The target is a DUF4352 domain-containing protein from Streptomyces, with the sequence: MTDIQHDAIPAKPQNAPGPPRNPWKTATVCLAAALTATSGGLVYTLVSDQGAAAPEASASIREDTRTPATPDVDVPSAAPSPSPSAAGSAVGTEARSGGAYVTVTKVTRADSIKQTDPGETATVKAGDGAVFIVLDTVVRNETKASMDLTCGYPVANSLIDDQGRRYDAIKDLFKLQGNPECNDQLQPGFKNGMQYVYRVPAGARIVSWKFQEVDFSAAEEAAAGLVQVGEAAAQGA

The starting design is a 76-residue minibinder: NEEDDAEISFLLEIKKFLRGQLQEVQDRLREVPKGEVEERDRLAKEKQDLFKMLVDVKDELFIVRRRKARKAKAQQ

Backbone model:
């Protein structure tokens, strides 16, 4: 029996009144971890039980912090910085972030979408003052591990409008007809279709789509990919 | 500095913990029959929440590591 505390997964206590260290970001993560303590055998809440300092949690630190004064930022990222937003890839052209290669194949504006709940399909409306932007994509996995496109967040993503506002995709993309089921694994070397859907204000002028491979095993973040989608989003193509 | 290093160490421990929980949810999803739609939906939501927590940890690590590197560079 494993119920997720629905709204009690407080990934973010909201404020950060800026004390010198950053304890509420850290506490937020601990609290969220504690509150996902559910079932059975799997989610042991060492944090909820202990507050912090769980032994198991201490072990992996070394691999990511072997650089006391170096890298990540020093990197002034030698890595190719993402180009300015105007230099992103076009719809129909494959863009890259690390081992994730994504082509946006179609952009649609819709007042509603269809999601499959258990045993039936429901129409979900964007609602007054909003519209759905639907990105049809093909994701090609050139990483070393399988990808769960709908539930594993292997491709972090956001839609960006002309004022620089960033929109997250709607929840539960696995419920969209045609998307992979949750926990389906796209193996390295293969590709699959994936829809990303965003609810945005109806007057928003969408310009780009940003994505980034998420590899929690890697020491460094991949550079983000950027796709210019403004013309397609205006035309509904 | 030592405060930043301690925060990084703590965040990496949380990351490892969350990855372990994630593996268990993934294993459970492979075991639950596809006809158990409500249980699969609940597990899918749990999996998504765990990944969001991992993203939060990753974002915080990035912030702290940048801060540490800026401090080190300012001491040159």
């Amino acid at each position: 029996m494993t119920d997720i505390q629905h709204d009690a997964i407080p990934a973010k206590p909201q404020n950060a009144p800026g004390p010198p260290r950053n304890p509420w970001k850290t506490a937020t993560v601990c609290l969220a971890a504690a509150l996902t303590a559910t079932s059975g055998g799997l989610v042991y809440t060492l944090v909820s039980d202990q507050g912090a300092a769980a032994p198991e949690a201490s072990a992996s630190i070394r691999e990511d912090t072997r650089t006391p004064a170096t890298p990540d930022v020093d990197v002034p990222s030698a890595a190719p910085s993402p180009s300015p937003s105007a230099a992103g890839s076009a719809v129909g052209t494959e863009a890259r972030s690390g081992g994730a290669y994504v082509t946006v194949t179609k952009v649609t504006r819709a007042d509603s979408i269809k999601q499959t709940d258990p045993g039936e399909t429901a129409t979900v409306k964007a609602g007054d003052g909003a519209v759905f932007i639907v990105l049809d994509t093909v994701v090609r996995n050139e990483t070393k591990a399988s990808m769960d496109l709908t539930c594993g967040y292997p491709v972090a993503n956001s839609l960006i409008d002309d004022q620089g506002r960033r929109y997250d995709a709607i929840k539960d993309l696995f419920k969209l007809q045609g998307n992979p089921e949750c926990n389906d694994q796209l193996q390295p070397g293969f590709k699959n279709g994936m829809q990303y859907v965003y609810r945005v204000p109806a007057g928003a002028r969408i310009v780009s789509w940003k994505f980034q491979e998420v590899d929690f095993s890697a020491a460094e973040e991949a550079a983000a990919g950027l796709v210019q989608v403004g013309e397609a989003a205006a035309q509904g193509a | 500095n030592e405060e930043d290093d301690a925060e990084i160490s703590f965040l990496l421990e949380i990351k490892k913990f969350l990855r372990g929980q994630l593996q268990e949810v993934q294993d459970r999803l492979r075991e639950v029959p596809k006809g158990e739609v409500e249980e699969r939906d609940r597990l899918a939501k749990e999996k998504q929440d765990l990944f969001k927590m991992l993203v939060d940890v990753k974002d915080e690590l990035f912030i702290v590591r940048r801060r540490k590197a800026r401090k080190a560079k300012a001491q040159q």

The binder folds into two helices joined by a short loop. Its second helix lies across a site built largely from target loops, where Cys151, Gly152, Tyr153, Phe174, Cys182 and Phe216 offer nonpolar surface among the polar Asp148, Asp172, Lys175, Glu181, Asn183 and Glu221. All structures here are computed, and every effect on binding is a prediction rather than a measurement.

Modelling of E13D against the target places it about level with the starting design, which remains the running best. The pose shifts, but neither glutamate nor the shorter aspartate makes a steady contact from this position in the first helix.

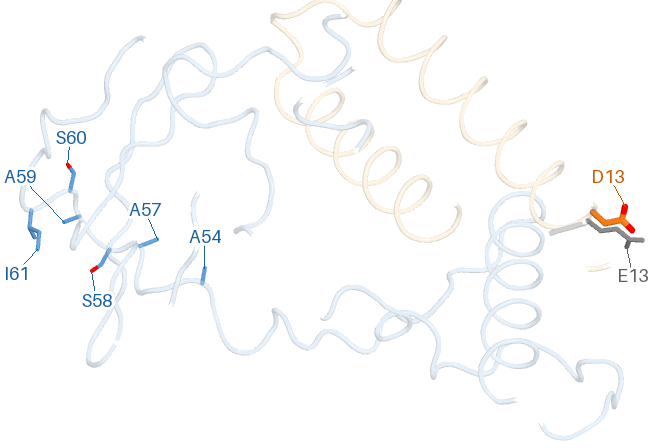
E13D near target residues Ala57 to Ile61, with the old side chain gray, the new one orange and the target blue. Throughout, dashed lines are the polar contacts of just the one model drawn; some don't hold up in repeat predictions, and the text doesn't count them.

Together, L18A, R28Q, A44G and D56P make for an essentially unchanged predicted binder and are not kept. In the second helix, binder Ala44 rests against target Phe174 and Cys182, which glycine only grazes, while binder Glu38 gains contact with target Pro118. The other mutated positions have little or no contact to lose.

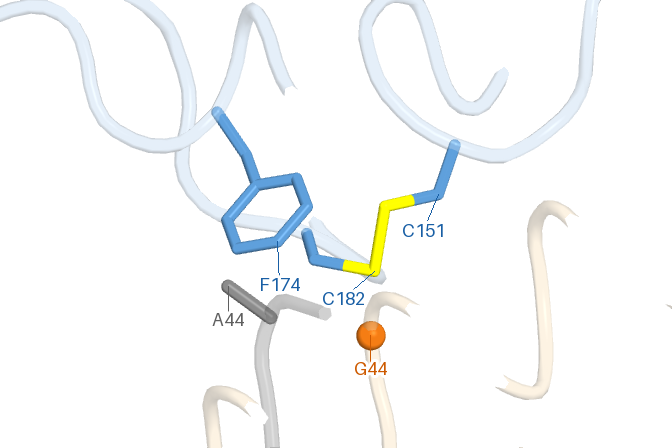
A44G beside target Cys151, Phe174 and Cys182.

The K52V and F62Y mutant is predicted to bind more weakly than the running best. In the second helix, binder Lys52 lies against target Tyr153, close to the like charge of Lys171, and binder Phe62 brushes target Glu221. The mutant cannot be placed reliably, so the cause of the decline stays open.

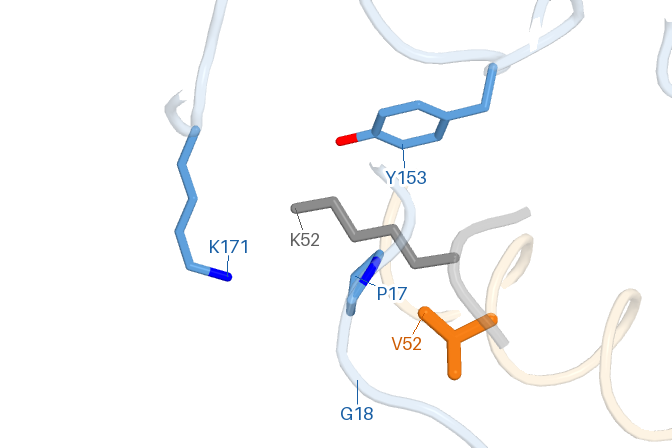
K52V with target Tyr153 and Lys171.

Modelling places E24V above the running best, and it is carried forward. Binder Glu24, in the first helix, only skims target Leu42, and valine has no steady contact in the shifted pose. The contacts therefore do not explain the gain.

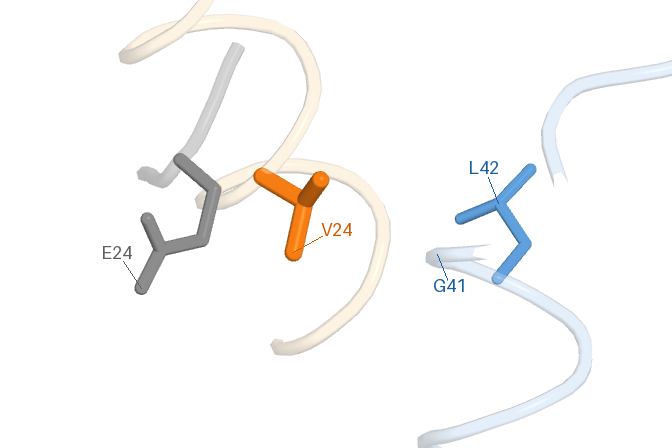
E24V near target Gly41 and Leu42.

Combining L29H, E46S, V55F and D59F makes for a worse predicted binder. Binder His29 keeps the leucine's contact with target Asn183, and binder Phe55 reaches target Val214 as well as Phe216. Ser46 gives up a marginal contact with target Leu42, and Phe59 removes a negative charge near target Glu221. Several of these changes look favorable, so the contacts offer no clear reason for the loss.

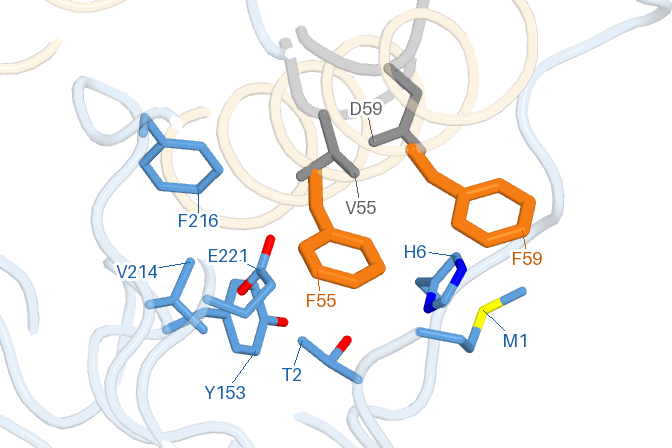
V55F and D59F with target Tyr153, Val214, Phe216 and Glu221.

The F17I and K34H mutant is expected to bind far more weakly than the running best. Binder Phe17, in the first helix, sits against target Leu31 and Leu35, while Lys34 in the binder's loop forms a salt bridge with target Glu181. Histidine is mostly uncharged and would probably weaken that pair, but the new pose is uncertain and either mutation could be responsible.

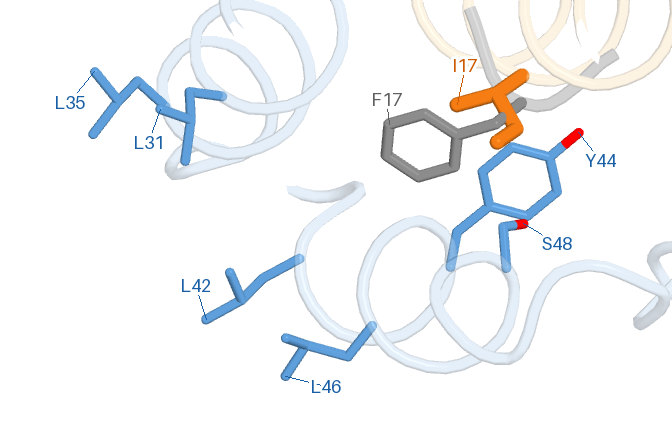
F17I with target residues including Leu31 and Leu35.

K15L falls below the running best in the predictions. From the first helix, binder Lys15 touches target Phe216 and donates a hydrogen bond to its backbone. The leucine side chain cannot form that bond and finds no steady contact, which plausibly accounts for the decline. As the pose shifts, binder Lys52 also leaves target Tyr153.

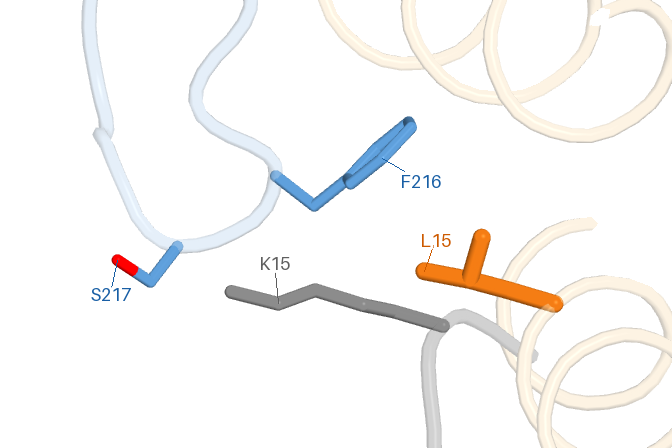
K15L beside target Phe216 and Ser217.

Against the target, L29N with E46R makes for a far worse predicted binder. Binder Leu29 rests on target Asn183, and binder Glu46 lightly touches target Leu42. One mutation removes nonpolar surface and the other reverses a charge, but they arrive together and leave no dependable pose to interpret.

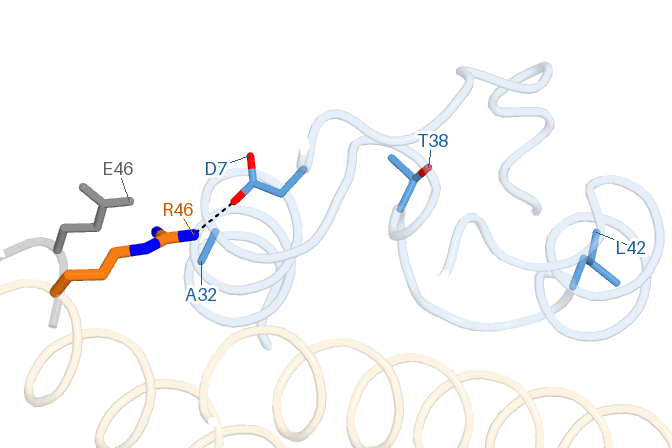
E46R with target Ala32, Thr38 and Leu42.

The E7R mutant and the running best are predicted to bind about equally, so the mutation is dropped. Neither side chain holds a steady contact from this early turn of the first helix, which may be why the charge reversal is tolerated.

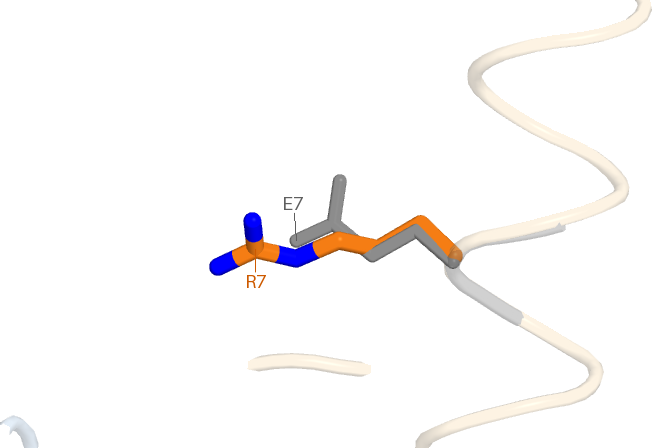
E7R, with the old binder laid onto the new pose and no target residue near enough to draw.

Modelling puts the I14P, R28Y, L54F and D56S mutant far below the running best, and its pose is unresolved. Beforehand, binder Leu54 lies against target Phe216, while the other three residues touch the target faintly or not at all. Proline may distort the first helix, or phenylalanine may crowd the site, but neither effect is isolated.

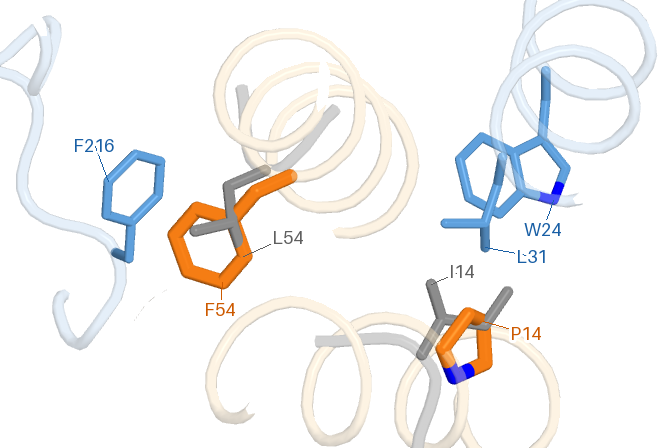
I14P and L54F, laid onto the earlier design's pose, with target Trp24, Leu31 and Phe216.

R28F makes for a worse predicted binder. In the first helix, binder Arg28 only brushes target Ser39, whereas phenylalanine settles against target Leu42. The shifted pose adds a hydrogen bond from binder Glu60 to target Asn22, but also brings binder Arg67 near target Arg21, a repulsion that may offset the new contacts.

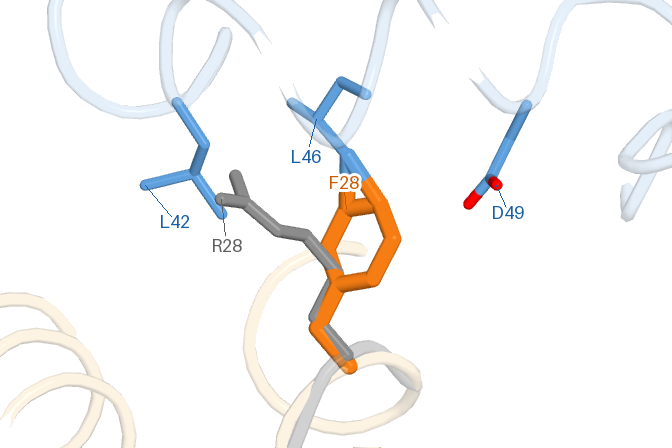
R28F with target Leu42, Leu46 and Asp49, the old binder laid onto the new pose.

The mutant carrying F17Y, D41W, F51L and K58W is expected to bind much like the running best and is not kept. The tryptophans trade salt bridges with target Lys175 and Glu221 for packing alone, which for binder Trp41 spans target Asp117, Pro118, Phe174 and Lys175. Binder Leu51 holds target Gly152 and Phe216 but releases Cys151 and Tyr153, and binder Tyr17 loses target Leu31 and Leu35. Gains and losses may roughly cancel.

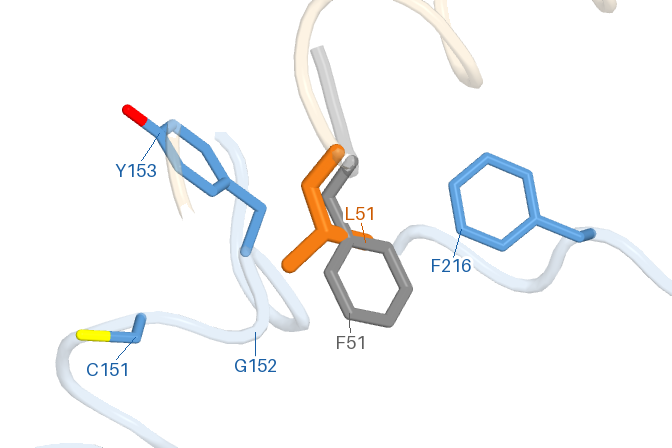
F51L with target Cys151, Gly152, Tyr153 and Phe216, the old binder laid onto the new pose.

Prediction places R40P, F51W, M53F and D56N, taken together, far below the running best. All lie in the second helix, where binder Arg40 pairs with target Glu181 and binder Phe51 covers target Cys151 to Tyr153 and Phe216. Proline removes that charge and may bend the helix, and tryptophan may be too bulky, though no trustworthy pose supports either inference.

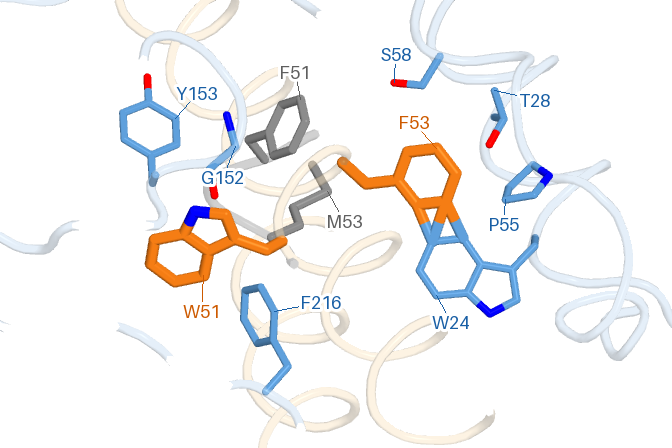
F51W and M53F with target Trp24, Thr28, Gly152, Tyr153 and Phe216.

The set F10E, R30A, A44S and F62L makes for a better predicted binder and becomes the running best. Binder Phe10 lay against target Trp24, whereas glutamate meets target Arg21 and Lys25 and forms a salt bridge with the latter. Binder Leu62 sits more fully against target Glu221, although binder Lys58 loses its salt bridge there, and Ala30 and Ser44 keep their predecessors' contacts. An acid facing a basic patch is a reasonable explanation, but the credit belongs to the whole set.

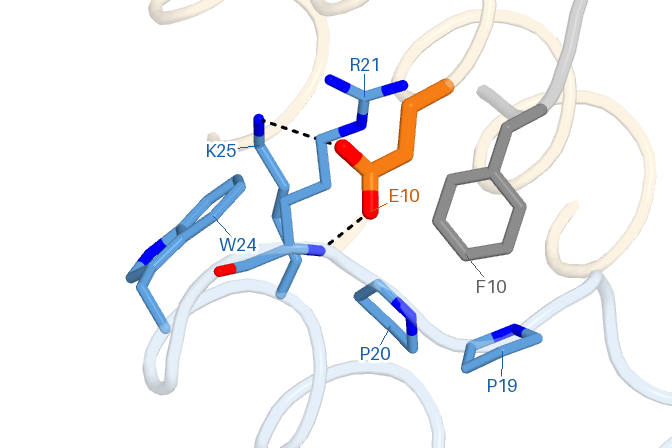
F10E with target Pro19, Pro20, Arg21, Trp24 and Lys25.

The L54A mutant is predicted to bind about as well as the running best, and leucine stays. Alanine still reaches target Phe216 from the second helix, suggesting that this contact does not require a large side chain.

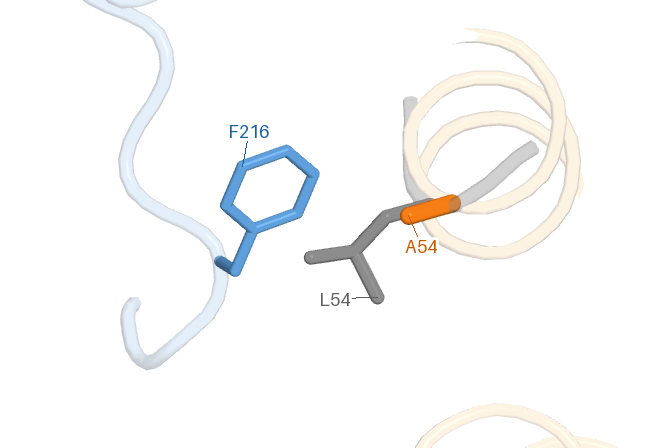
L54A beside target Phe216.

Modelling places D27K with L54M above the running best, and both are carried forward. In the first helix, binder Lys27 gives up the aspartate's salt bridge with target Arg62, while the flexible Met54 stays on target Phe216. Binder Gln48 gains a hydrogen bond to the backbone of target Asp172 and leaves target Cys151 and Phe174. This mixed exchange does not clearly explain the gain.

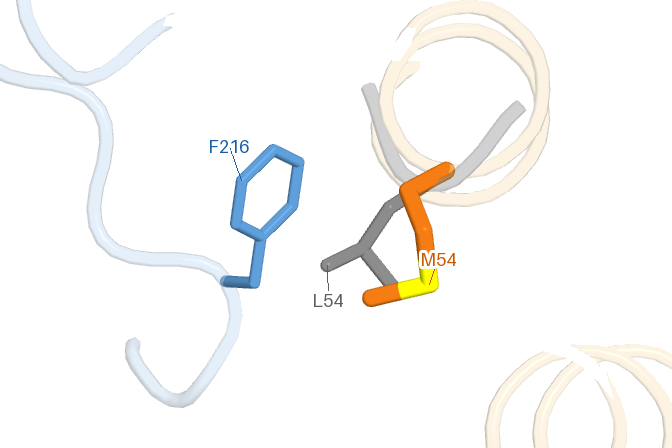
L54M beside target Phe216.

Together, K16W, L29Y, K45H and K47W make for a far worse predicted binder, with no reliable pose. Binder Lys47 has the most to lose, since it pairs with target Asp148, hydrogen bonds to Asn183 and lies along Cys151 and Cys182. Tryptophan cannot supply its charge, but binder Leu29 and Lys45 also touch the target, at Asn183 and Asp172, so the cause may be shared.

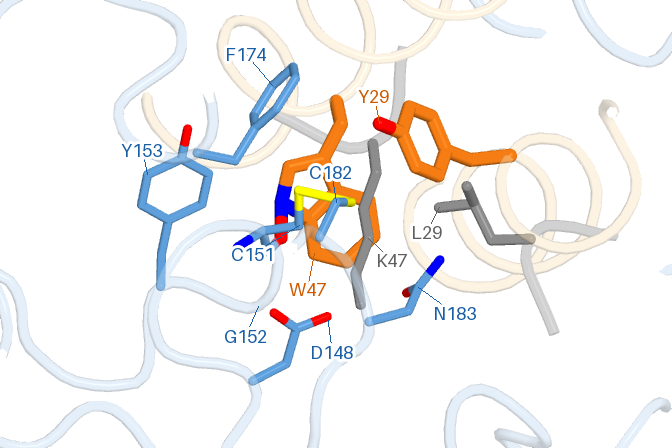
K47W and L29Y with target Asp148, Cys151, Cys182 and Asn183.

The overall best design carries F10E, E24V, D27K, R30A, A44S, L54M and F62L, and is predicted to bind far better than the start, with a confidently modelled interface. Its sequence is: NEEDDAEISELLEIKKFLRGQLQVVQKRLAEVPKGEVEERDRLSKEKQDLFKMMVDVKDELLIVRRRKARKAKAQQ

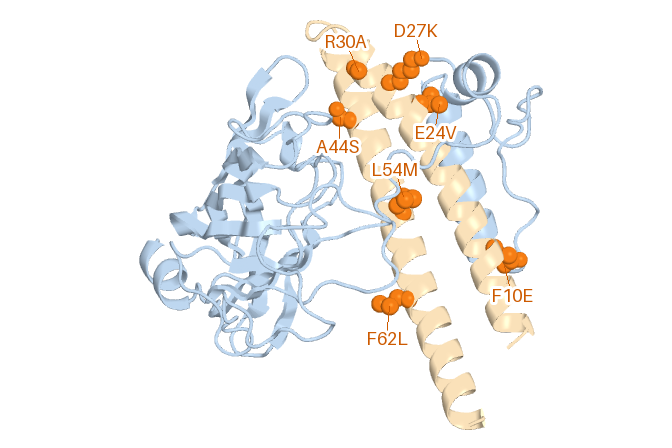
The final complex, with the target pale blue, the binder pale orange and side chains that differ from the start as orange spheres.

The predictions favor a binder whose second helix presents nonpolar side chains at positions 51, 54 and 55 to target Phe216 and the Gly152 and Tyr153 loop, with a small residue at 44 against target Phe174 and Cys182. Complementary charges surround this patch, as binder Lys47 meets target Asp148, binder Lys34 and Arg40 meet target Glu181, and binder Asp41 meets target Lys175. In the best design, binder Glu7 and Glu10 also pair with target Lys25 and Arg21, binder Gln48 hydrogen bonds to target Asp172, and binder Leu29 rests on target Asn183.

Single mutations give the clearest support to lysine at binder position 15, which bonds to the backbone of target Phe216, and to valine at 24, which ends up against target Tyr44. Most other preferences are inferred from contacts and combined mutations. The predictions disfavor phenylalanine at 28 and, less directly, replacing Leu29 or the basic residues at 34, 40 and 47. No mutant that introduces an aromatic side chain improves predicted binding, even where it adds contacts.